The target was a thioesterase from Actinomycetes.

Target sequence: MSGSLPPVEEIDRIPAACSTVAGREWEDGNGHVNVAHFYGFHIRGAEEALRRVGIDDDYRSSRRLGVFSMEQHLRFFHEVHIGEEVSAHVRWLDRGDKVFHGISVVLNRTTGRIANTLEVIEGHVDLATRRAAPFPADVAQRIDDELAAHRALGWQLPLSGAMGVRR

Starting minibinder: DDDDSRRVFLVELPDDDGDVVRLLVTQEQRGGVQSVHIKPLFDDDDDDDAPIPNVTREIFLKVLLLFA

Folding the sequences together gives this model.
């Protein structure tokens, strides 16, 4: 497990996929933000990242292709309190023919700390058969462009070490 | 910070089609950092053509709430 976190300024080089202020409805009975809200927030950001490479509702309905989650790894570093501002930043890490590896980082903008991360392996699927399917060339190119842009950043996010694209 | 811990669970839940999805869940606390790793188990994980389980966001959320 990596113990070192990148500076917030490096996370901000990846444009936020979404942002919000933690509202009262996020609090559980223990005075902490409910994990379900963080998960939902990560997913909102992930869906925006997918839309940006062309995997949106029209992609699913017209091409009958989609993305199913295969593996998820959540890590919680620092608390978020009600009233604090958060943003989700999604970094593409790797891609195989039929899968991708990515990480979503929730940044507490009020405190300047990384709150939590969701690292994922997701499979590209034919929705009729539910079998893994190669990314079409156009989408593959858009993902590869994001990968190149994210790899050109001068800082790496700490990864779980628990998952990756198999070759 | 009191105790580092690592616990592993097998969780079985119905998917949207009523089929059983099996998930290997690893909950860990180490150095003050909590983590939850959720990995679906496949009958034939060496076959790239095998059907991918329909593990919805709702199923992942259910598992997370058990370990939150």
């Amino acid at each position: 497990m990596s113990g070192s976190l990148p500076p917030v300024e490096e996370i901000d080089r990846i444009p936020a996929a979404c942002s919000t202020v933690a509202g009262r409805e996020w609090e559980d009975g223990n005075g902490h933000v409910n994990v379900a809200h963080f998960y939902g927030f990560h997913i909102r950001g992930a869906e925006e990242a997918l839309r940006r490479v062309g995997i949106d509702d029209d992609y699913r309905s017209s091409r009958r292709l989609g993305v199913f989650s295969m593996e998820q790894h959540l890590r919680f570093f620092h608390e978020v309190h009600i009233g604090e501002e958060v943003s989700a930043h999604v970094r593409w890490l790797d891609r195989g023919d039929k899968v991708f590896h990515g990480i979503s980082v929730v940044l507490n903008r009020t405190t300047g700390r990384i709150a939590n991360t969701l690292e994922v392996i997701e499979g590209h699927v034919d929705l009729a058969t539910r079998r893994a399917a190669p990314f079409p060339a156009d989408v593959a190119q858009r993902i590869d462009d994001e990968l190149a842009a994210h790899r050109a950043l001068g800082w790496q996010l700490p990864l779980s070490g628990a998952m990756g694209v198999r070759r | 910070d009191d105790d580092d811990s690592r616990r592993v669970f097998l969780v079985e839940l119905p998917d949207d089609d009523g089929d059983v999805v099996r998930l290997l869940v690893t909950q860990e606390q180490r150095g003050g950092v909590q983590s939850v790793h959720i990995k679906p188990l496949f009958d034939d994980d060496d076959d790239d053509d095998a059907p991918i389980p329909n593990v919805t966001r709702e199923i992942f959320l259910k598992v997370l709430l058990l370990f939150a």

All structures and effects on binding described here came from computer prediction, not from measurement.

The first mutant combined Glu28Asp and Ala68Pro, and predicted binding was reduced. Ala68, the binder's C-terminal residue, had rested against Val35 in a target helix, while Glu28 in strand 2 had only grazed the target's Met1. Neither replacement kept a steady contact, and binder Asn54 and Leu61 lost touch with target Arg130 and Tyr39, respectively. Proline may have disturbed the end of the binder's helix, but the edits were not tested separately. The starting sequence remained the working design.

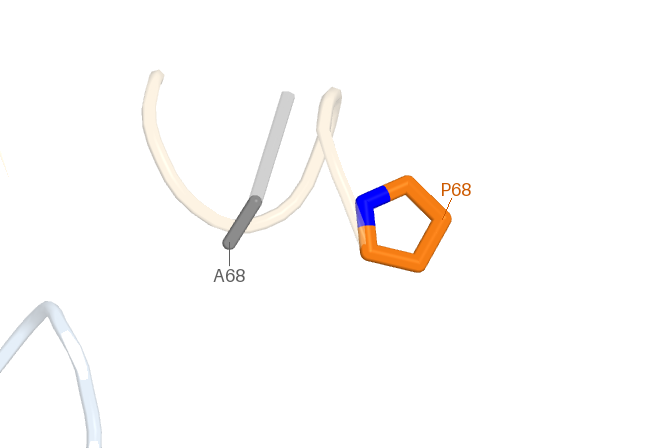
Ala68Pro with the old binder overlaid on the new pose, the old side chain in gray and the new in orange; target residues, blue in these close-ups, are too distant to appear here. Here and below, any dashes link polar atoms that lie close in one sampled model; the text goes by what most predictions agree on, which may be fewer bonds.

With Gln34Glu and Asp43Glu together, predicted binding was essentially unchanged. Position 34, in the binder's strand 3, lay against target Phe76 and shared a backbone hydrogen bond with it. Glutamate, nearly the same shape as glutamine, kept both interactions. Loop position 43 had no lasting contact with either acid. Neither edit was kept.

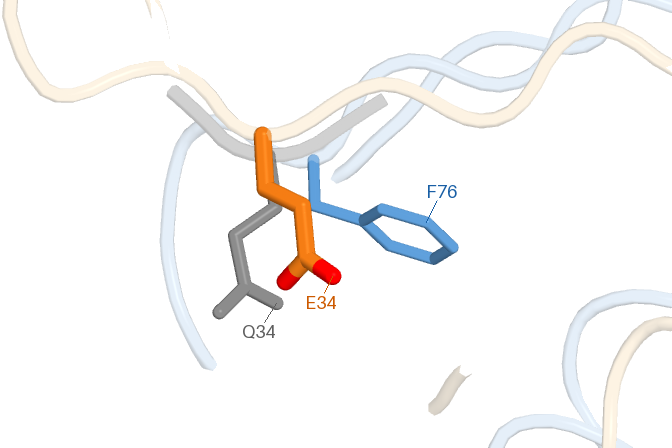
Gln34Glu beside target Phe76.

Asp17His with Lys39Glu also left predicted binding about the same. The binder's loop residue Asp17 gave up a salt bridge with target Arg130, which histidine only brushed. In strand 3, Glu39 still lay against target Glu71, now bringing like charges together, and binder His37 moved its hydrogen bond from Glu71 to His73. Both edits looked electrostatically unfavorable, so these charge pairings probably counted for little. The pair was dropped.

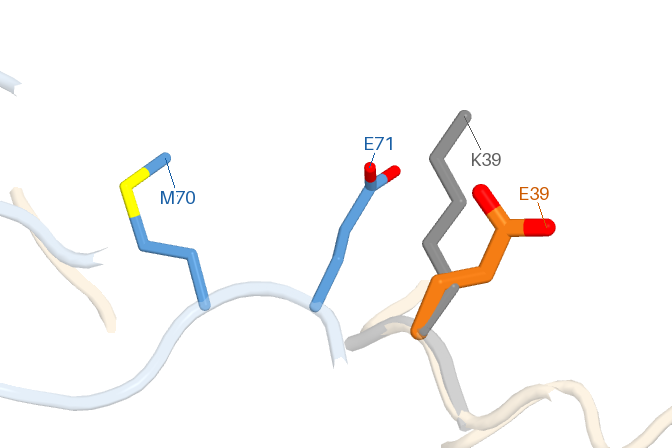
Lys39Glu with target Met70 and Glu71.

Leu64Gln, in the binder's helix, made no real difference to predicted binding and was not adopted. Glutamine sat against target Tyr39 and Leu74 just as leucine had, suggesting that this spot could accept a polar side chain of similar size. Elsewhere, binder Asp48 formed a salt bridge with target Lys98 and binder Leu65 reached target Ala36, with no net benefit.

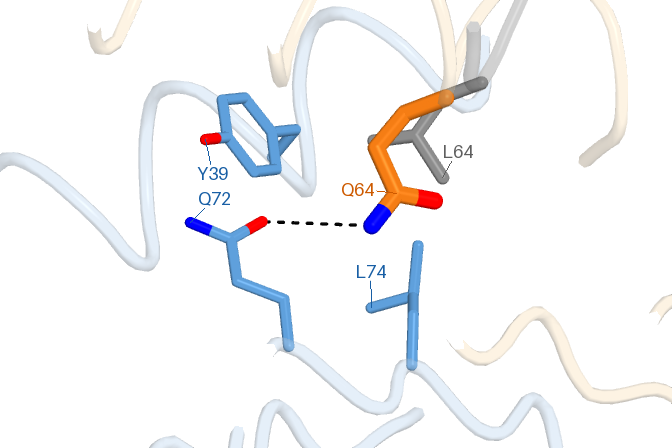
Leu64Gln among target Tyr39, Gln72 and Leu74.

Predicted binding was reduced by Ile38His, which was discarded. This strand 3 residue kept its backbone hydrogen bond to target Gln72, and binder Leu64 even gained a contact with target Val35, so the contacts did not explain the loss. Isoleucine is hydrophobic and β-branched, a type that favors strands, and it may have supported the paired strand better than histidine could.

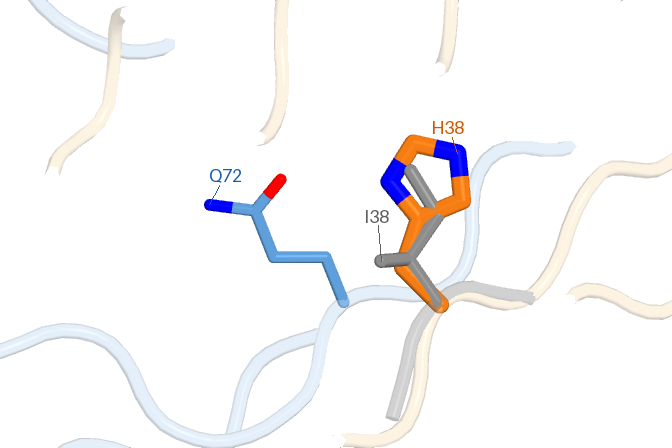
Ile38His next to target Gln72.

Val20Glu left predicted binding effectively unchanged. Neither valine nor glutamate at this strand 2 position held a steady contact with the target, so the new charge had no evident partner to attract or repel. The working design stayed as it was.

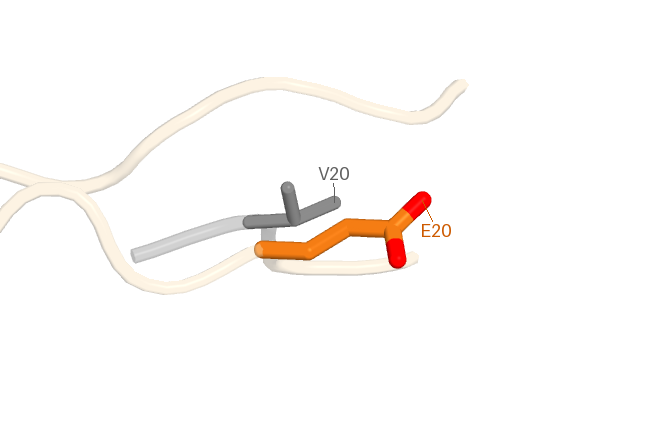
Val20Glu, with no target residue near enough to be drawn.

For Asp49Phe, predicted binding was again about level. In the binder's acidic loop, Asp49 had made a salt bridge with target Lys98 and a backbone hydrogen bond to target Arg131. Phenylalanine kept the hydrogen bond but lost the salt bridge, and its ring found no surface to settle on. The salt bridge therefore appeared dispensable. This edit was also set aside.

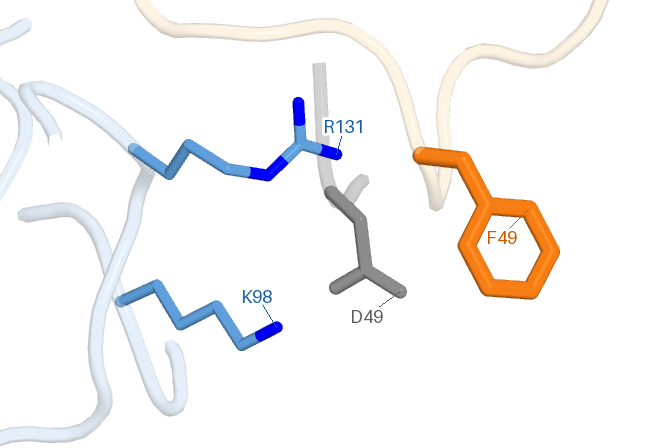
Asp49Phe with target Lys98 and Arg131.

The charge reversal Arg30Glu had no appreciable effect on predicted binding and was not retained. Arg30, in strand 2 of the binder, had made only glancing contact with the target's Met1, and glutamate made no steady contact at all. There had probably been little to lose.

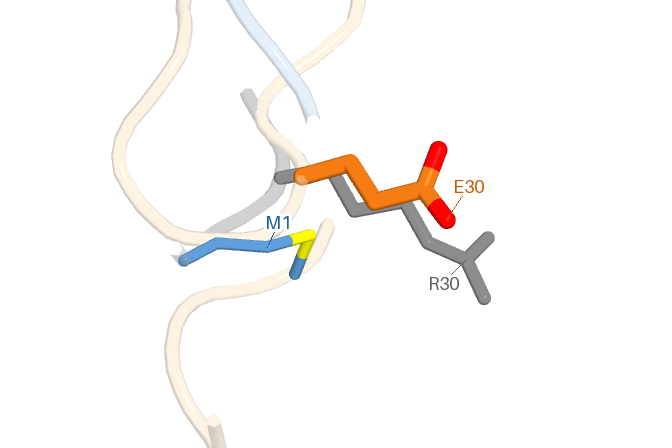
Arg30Glu near target Met1.

Ile38Glu reduced predicted binding. Glutamate preserved the backbone pairing with target Gln72 and added a hydrogen bond to the same residue. Binder Ile52 gained contacts with target Met70 and Gly123, and binder Thr56 with target Ser69, while Phe60 lost Ser69 and Asn54 lost Arg130. Since histidine had also fared worse here, the likeliest reading was that isoleucine's hydrophobic, strand-favoring character mattered more than an extra polar interaction. Ile38 stayed.

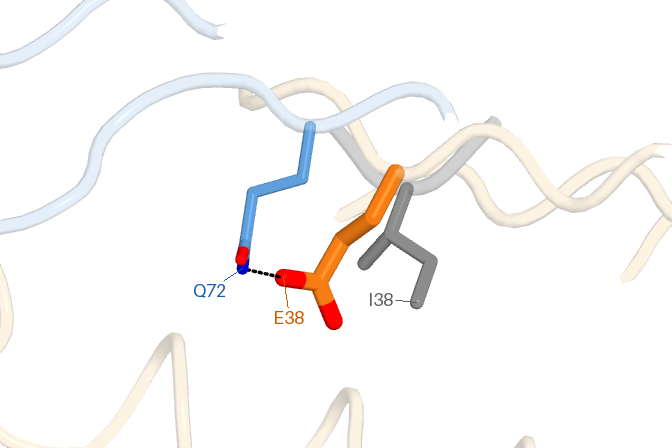
Ile38Glu next to target Gln72.

With Gln34Pro, predicted binding was improved. Proline lay against target Phe76 as glutamine had and kept the backbone hydrogen bond, which it can accept through its carbonyl despite lacking an amide hydrogen. No contact was gained, and binder Pro40 and Asn54 loosened from target Met70 and Arg130, so the contacts alone did not account for the improvement. The ring may have fixed this part of strand 3 in a suitable shape, or offered Phe76 a better nonpolar surface, neither of which the earlier glutamate would have done. This mutant became the working design.

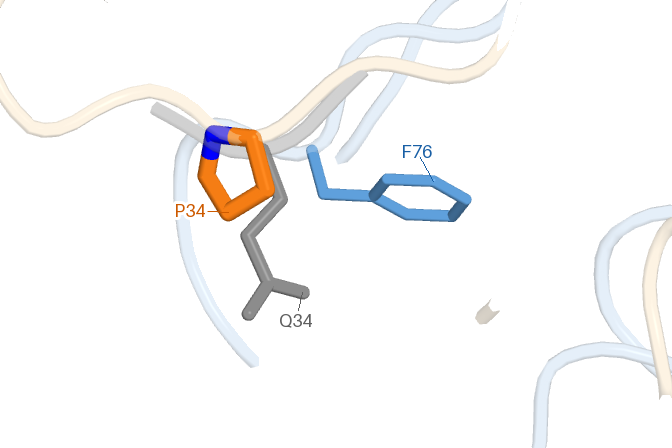
Gln34Pro against target Phe76.

Adding Pro40Val and Pro51Glu improved predicted binding further. Pro40 in strand 3 had been only loosely touching target Met70, whereas valine pressed against it and formed a backbone hydrogen bond with it. Valine has the amide hydrogen that proline lacks, which plausibly let the strand pairing run farther. In the loop, Glu51 lay along target Arg130 as proline had, without a salt bridge. The binder's loop also gained backbone hydrogen bonds, from Asp48 to target Lys98 and from Ala50 to target Ala132, while His37 packed less closely with target Glu71. Neither edit was tested alone, so the credit could not be divided. Both joined Gln34Pro in the working design.

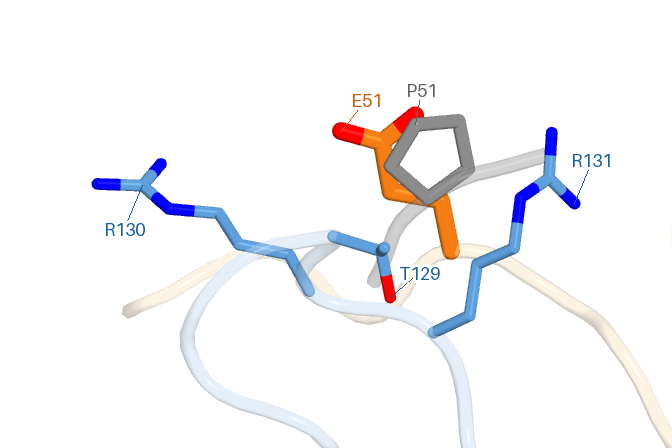
Pro51Glu beside target Thr129, Arg130 and Arg131.

Predicted binding was reduced when Pro53Ala was introduced. Proline and alanine at this binder loop position both merely skimmed target Phe68, so direct contact was an unlikely cause. The neighboring binder residue, Ile52, lost its contact with target Met70. Proline's restricted backbone may have helped hold the loop in shape, and the working design kept it.

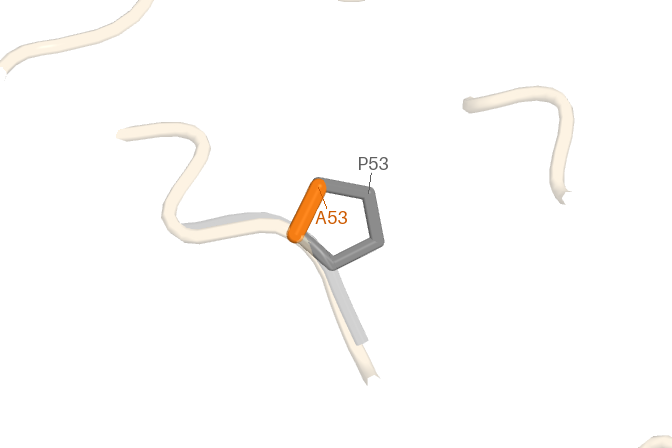
Pro53Ala, with no target residue close enough to be shown.

The double mutant Asp47Phe and Ile52Ala reduced predicted binding as well. Binder Ile52 had filled a hydrophobic patch formed by target Phe68, Met70, Gly123, Val125 and Ala132. Alanine kept the backbone pairing with target Arg130 but, of that patch, reached only Phe68. Phe47, replacing a loop aspartate with no steady contact, moved onto the vacated surface and also touched target Lys98 and Val99. Meanwhile, the backbone hydrogen bonds from binder Asp48 and Ala50 disappeared. Covering the patch from another position apparently did not make up for the losses, and both edits were dropped.

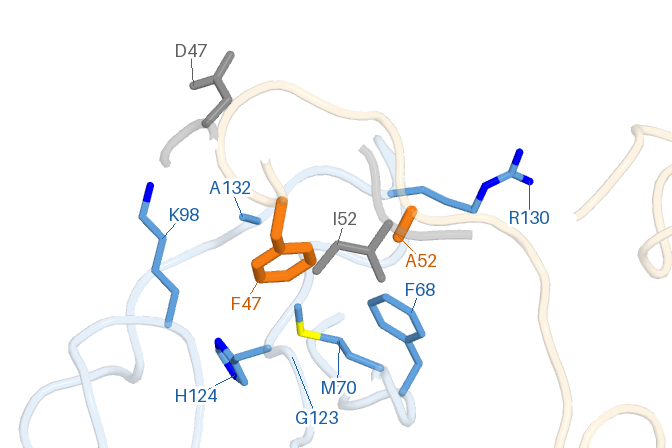
Ile52Ala and Asp47Phe with target Phe68, Met70, Lys98, Gly123, His124, Arg130 and Ala132.

Asp47Phe on its own left predicted binding roughly unchanged and was not carried forward. Where aspartate had held no contact, the ring met target Met70, Lys98, Val99 and Ala132. However, binder Ile52 lost Met70 and binder Ala50 lost its hydrogen bond to Ala132, so the ring seemed to trade one set of contacts for another. This result pointed to Ile52Ala as the main liability in the double mutant.

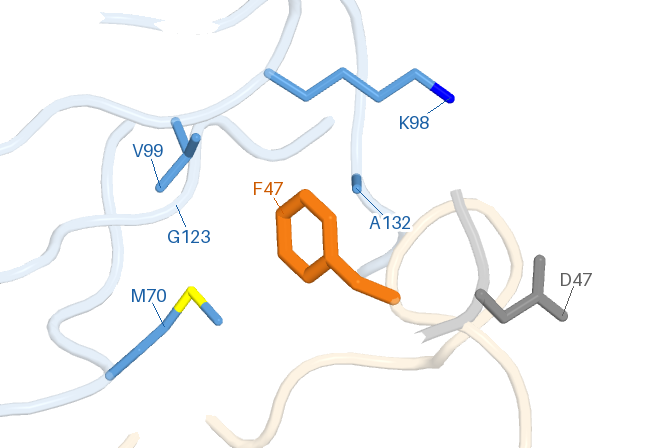
Asp47Phe among target Met70, Lys98, Val99, Gly123 and Ala132.

Pro53Leu lowered predicted binding and was rejected. Despite its size, leucine did no more than graze target Phe68, as proline had. The binder's loop lost its backbone hydrogen bonds to target Lys98 and Ala132, and Ile52 again came away from target Met70. With both a small and a large replacement doing worse, proline's value seemed to lie in shaping the backbone.

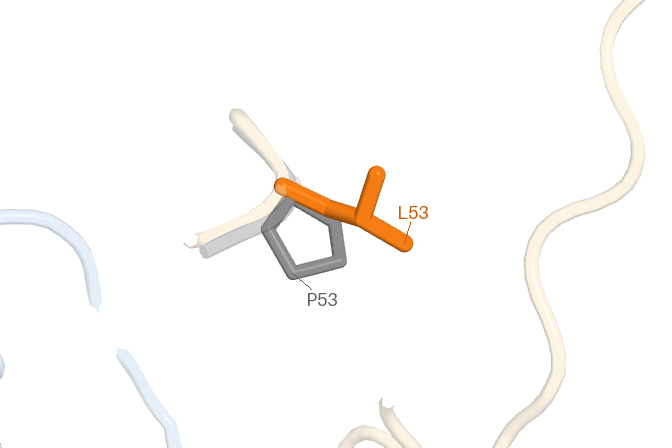
Pro53Leu, with no target residue within drawing range.

Predicted binding stayed much the same with Ala50Ser. The backbone hydrogen bond from this loop position to target Ala132 was lost, and serine made only light contact with target Arg130 and Arg131. The links from binder Asp48 to target Lys98 and from Ile52 to Met70 went too. These contacts appeared expendable, so their loss was unlikely to be the whole explanation for the position 53 results. Ala50 was retained.

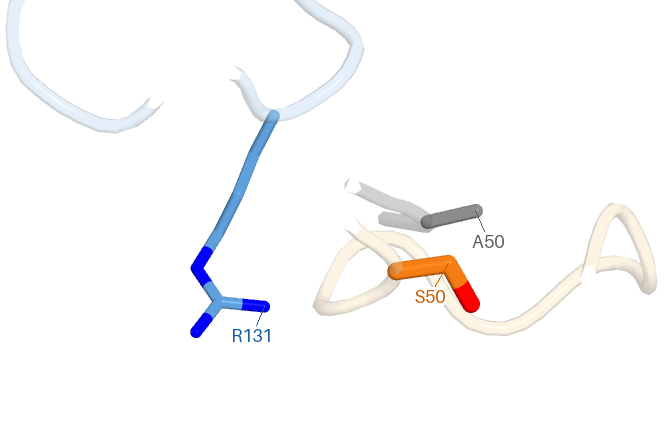
Ala50Ser near target Arg131.

Combining Ala50Ser with Val55Thr reduced predicted binding. Ser50 again lacked the hydrogen bond to target Ala132, and binder Ile52 again lost target Met70. Val55, in the loop just before the binder's helix, had held no steady target contact, whereas threonine hydrogen-bonded to the backbone of target Ser69. Because serine alone had been tolerated, suspicion fell on the threonine or on the combination. The working design was left alone.

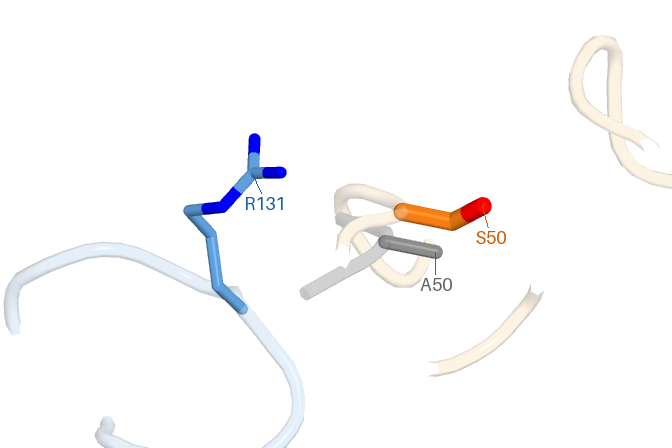
Ala50Ser, in the double mutant, near target Arg131.

Val55Thr alone also reduced predicted binding, showing that the drop did not require the serine. Threonine again bonded to the backbone of target Ser69, and binder Asp15 gained a salt bridge with target Arg130, while the contacts from Ala50 to Ala132 and Ile52 to Met70 were lost. Those losses had been tolerated before, leaving the cause uncertain. Swapping a methyl group for a hydroxyl may have weakened the binder's own packing or carried a desolvation cost that the new bond did not repay. The edit was not kept.

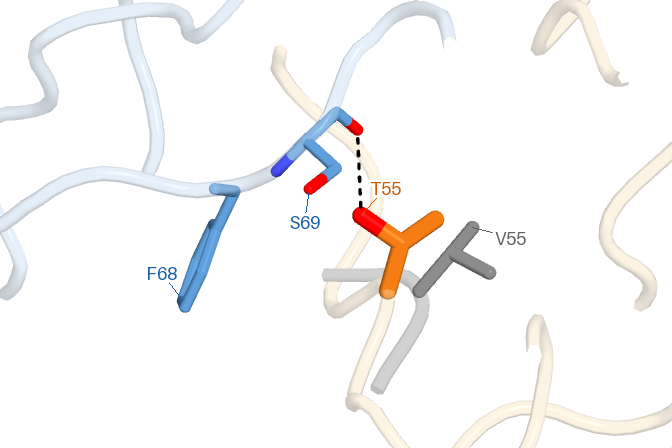
Val55Thr with target Phe68 and Ser69.

The best design overall carried Gln34Pro, Pro40Val and Pro51Glu. Its predicted binding was far better than that of the starting design, and its interface was modelled with confidence.

Final sequence: DDDDSRRVFLVELPDDDGDVVRLLVTQEQRGGVPSVHIKVLFDDDDDDDAEIPNVTREIFLKVLLLFA

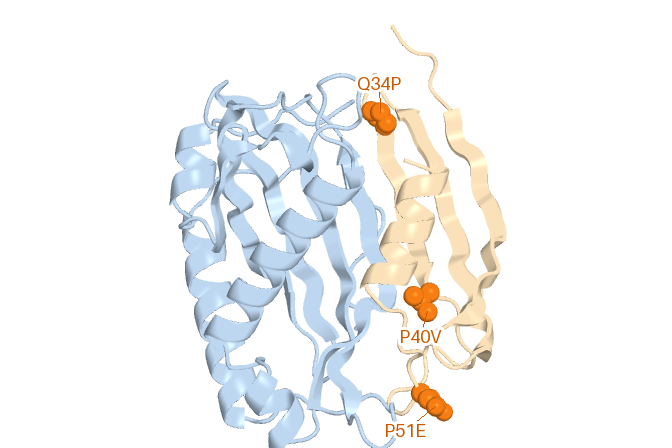
The final complex, with the target in pale blue, the binder in pale orange and the side chains that differ from the start as orange spheres.

Taken together, the predictions favored a binder that paired backbone to backbone with the target's strand, with binder positions 34, 36, 38 and 40 facing target Phe76, Leu74, Gln72 and Met70. Proline was preferred at 34 and isoleucine at 38. Valine at 40, introduced together with glutamate at 51, extended the pairing.

The predictions also favored a sizeable hydrophobic side chain at binder position 52, filling the patch around target Phe68, Met70, Val125 and Ala132, with proline at 53 and nonpolar valine at 55 nearby. The binder's helix covered target Ala36, Tyr39, Ile43, Gln72 and Leu74 through Arg57, Phe60, Leu61 and Leu64. Of these, only Leu64 was varied, and it tolerated glutamine.

The changes to avoid, by these predictions, were polar residues at 38 or 55, replacing Pro53, shrinking Ile52, and possibly a proline at the C-terminus. Altering peripheral charges made little difference, and extra hydrogen bonds or aromatic contacts did not by themselves improve predicted binding.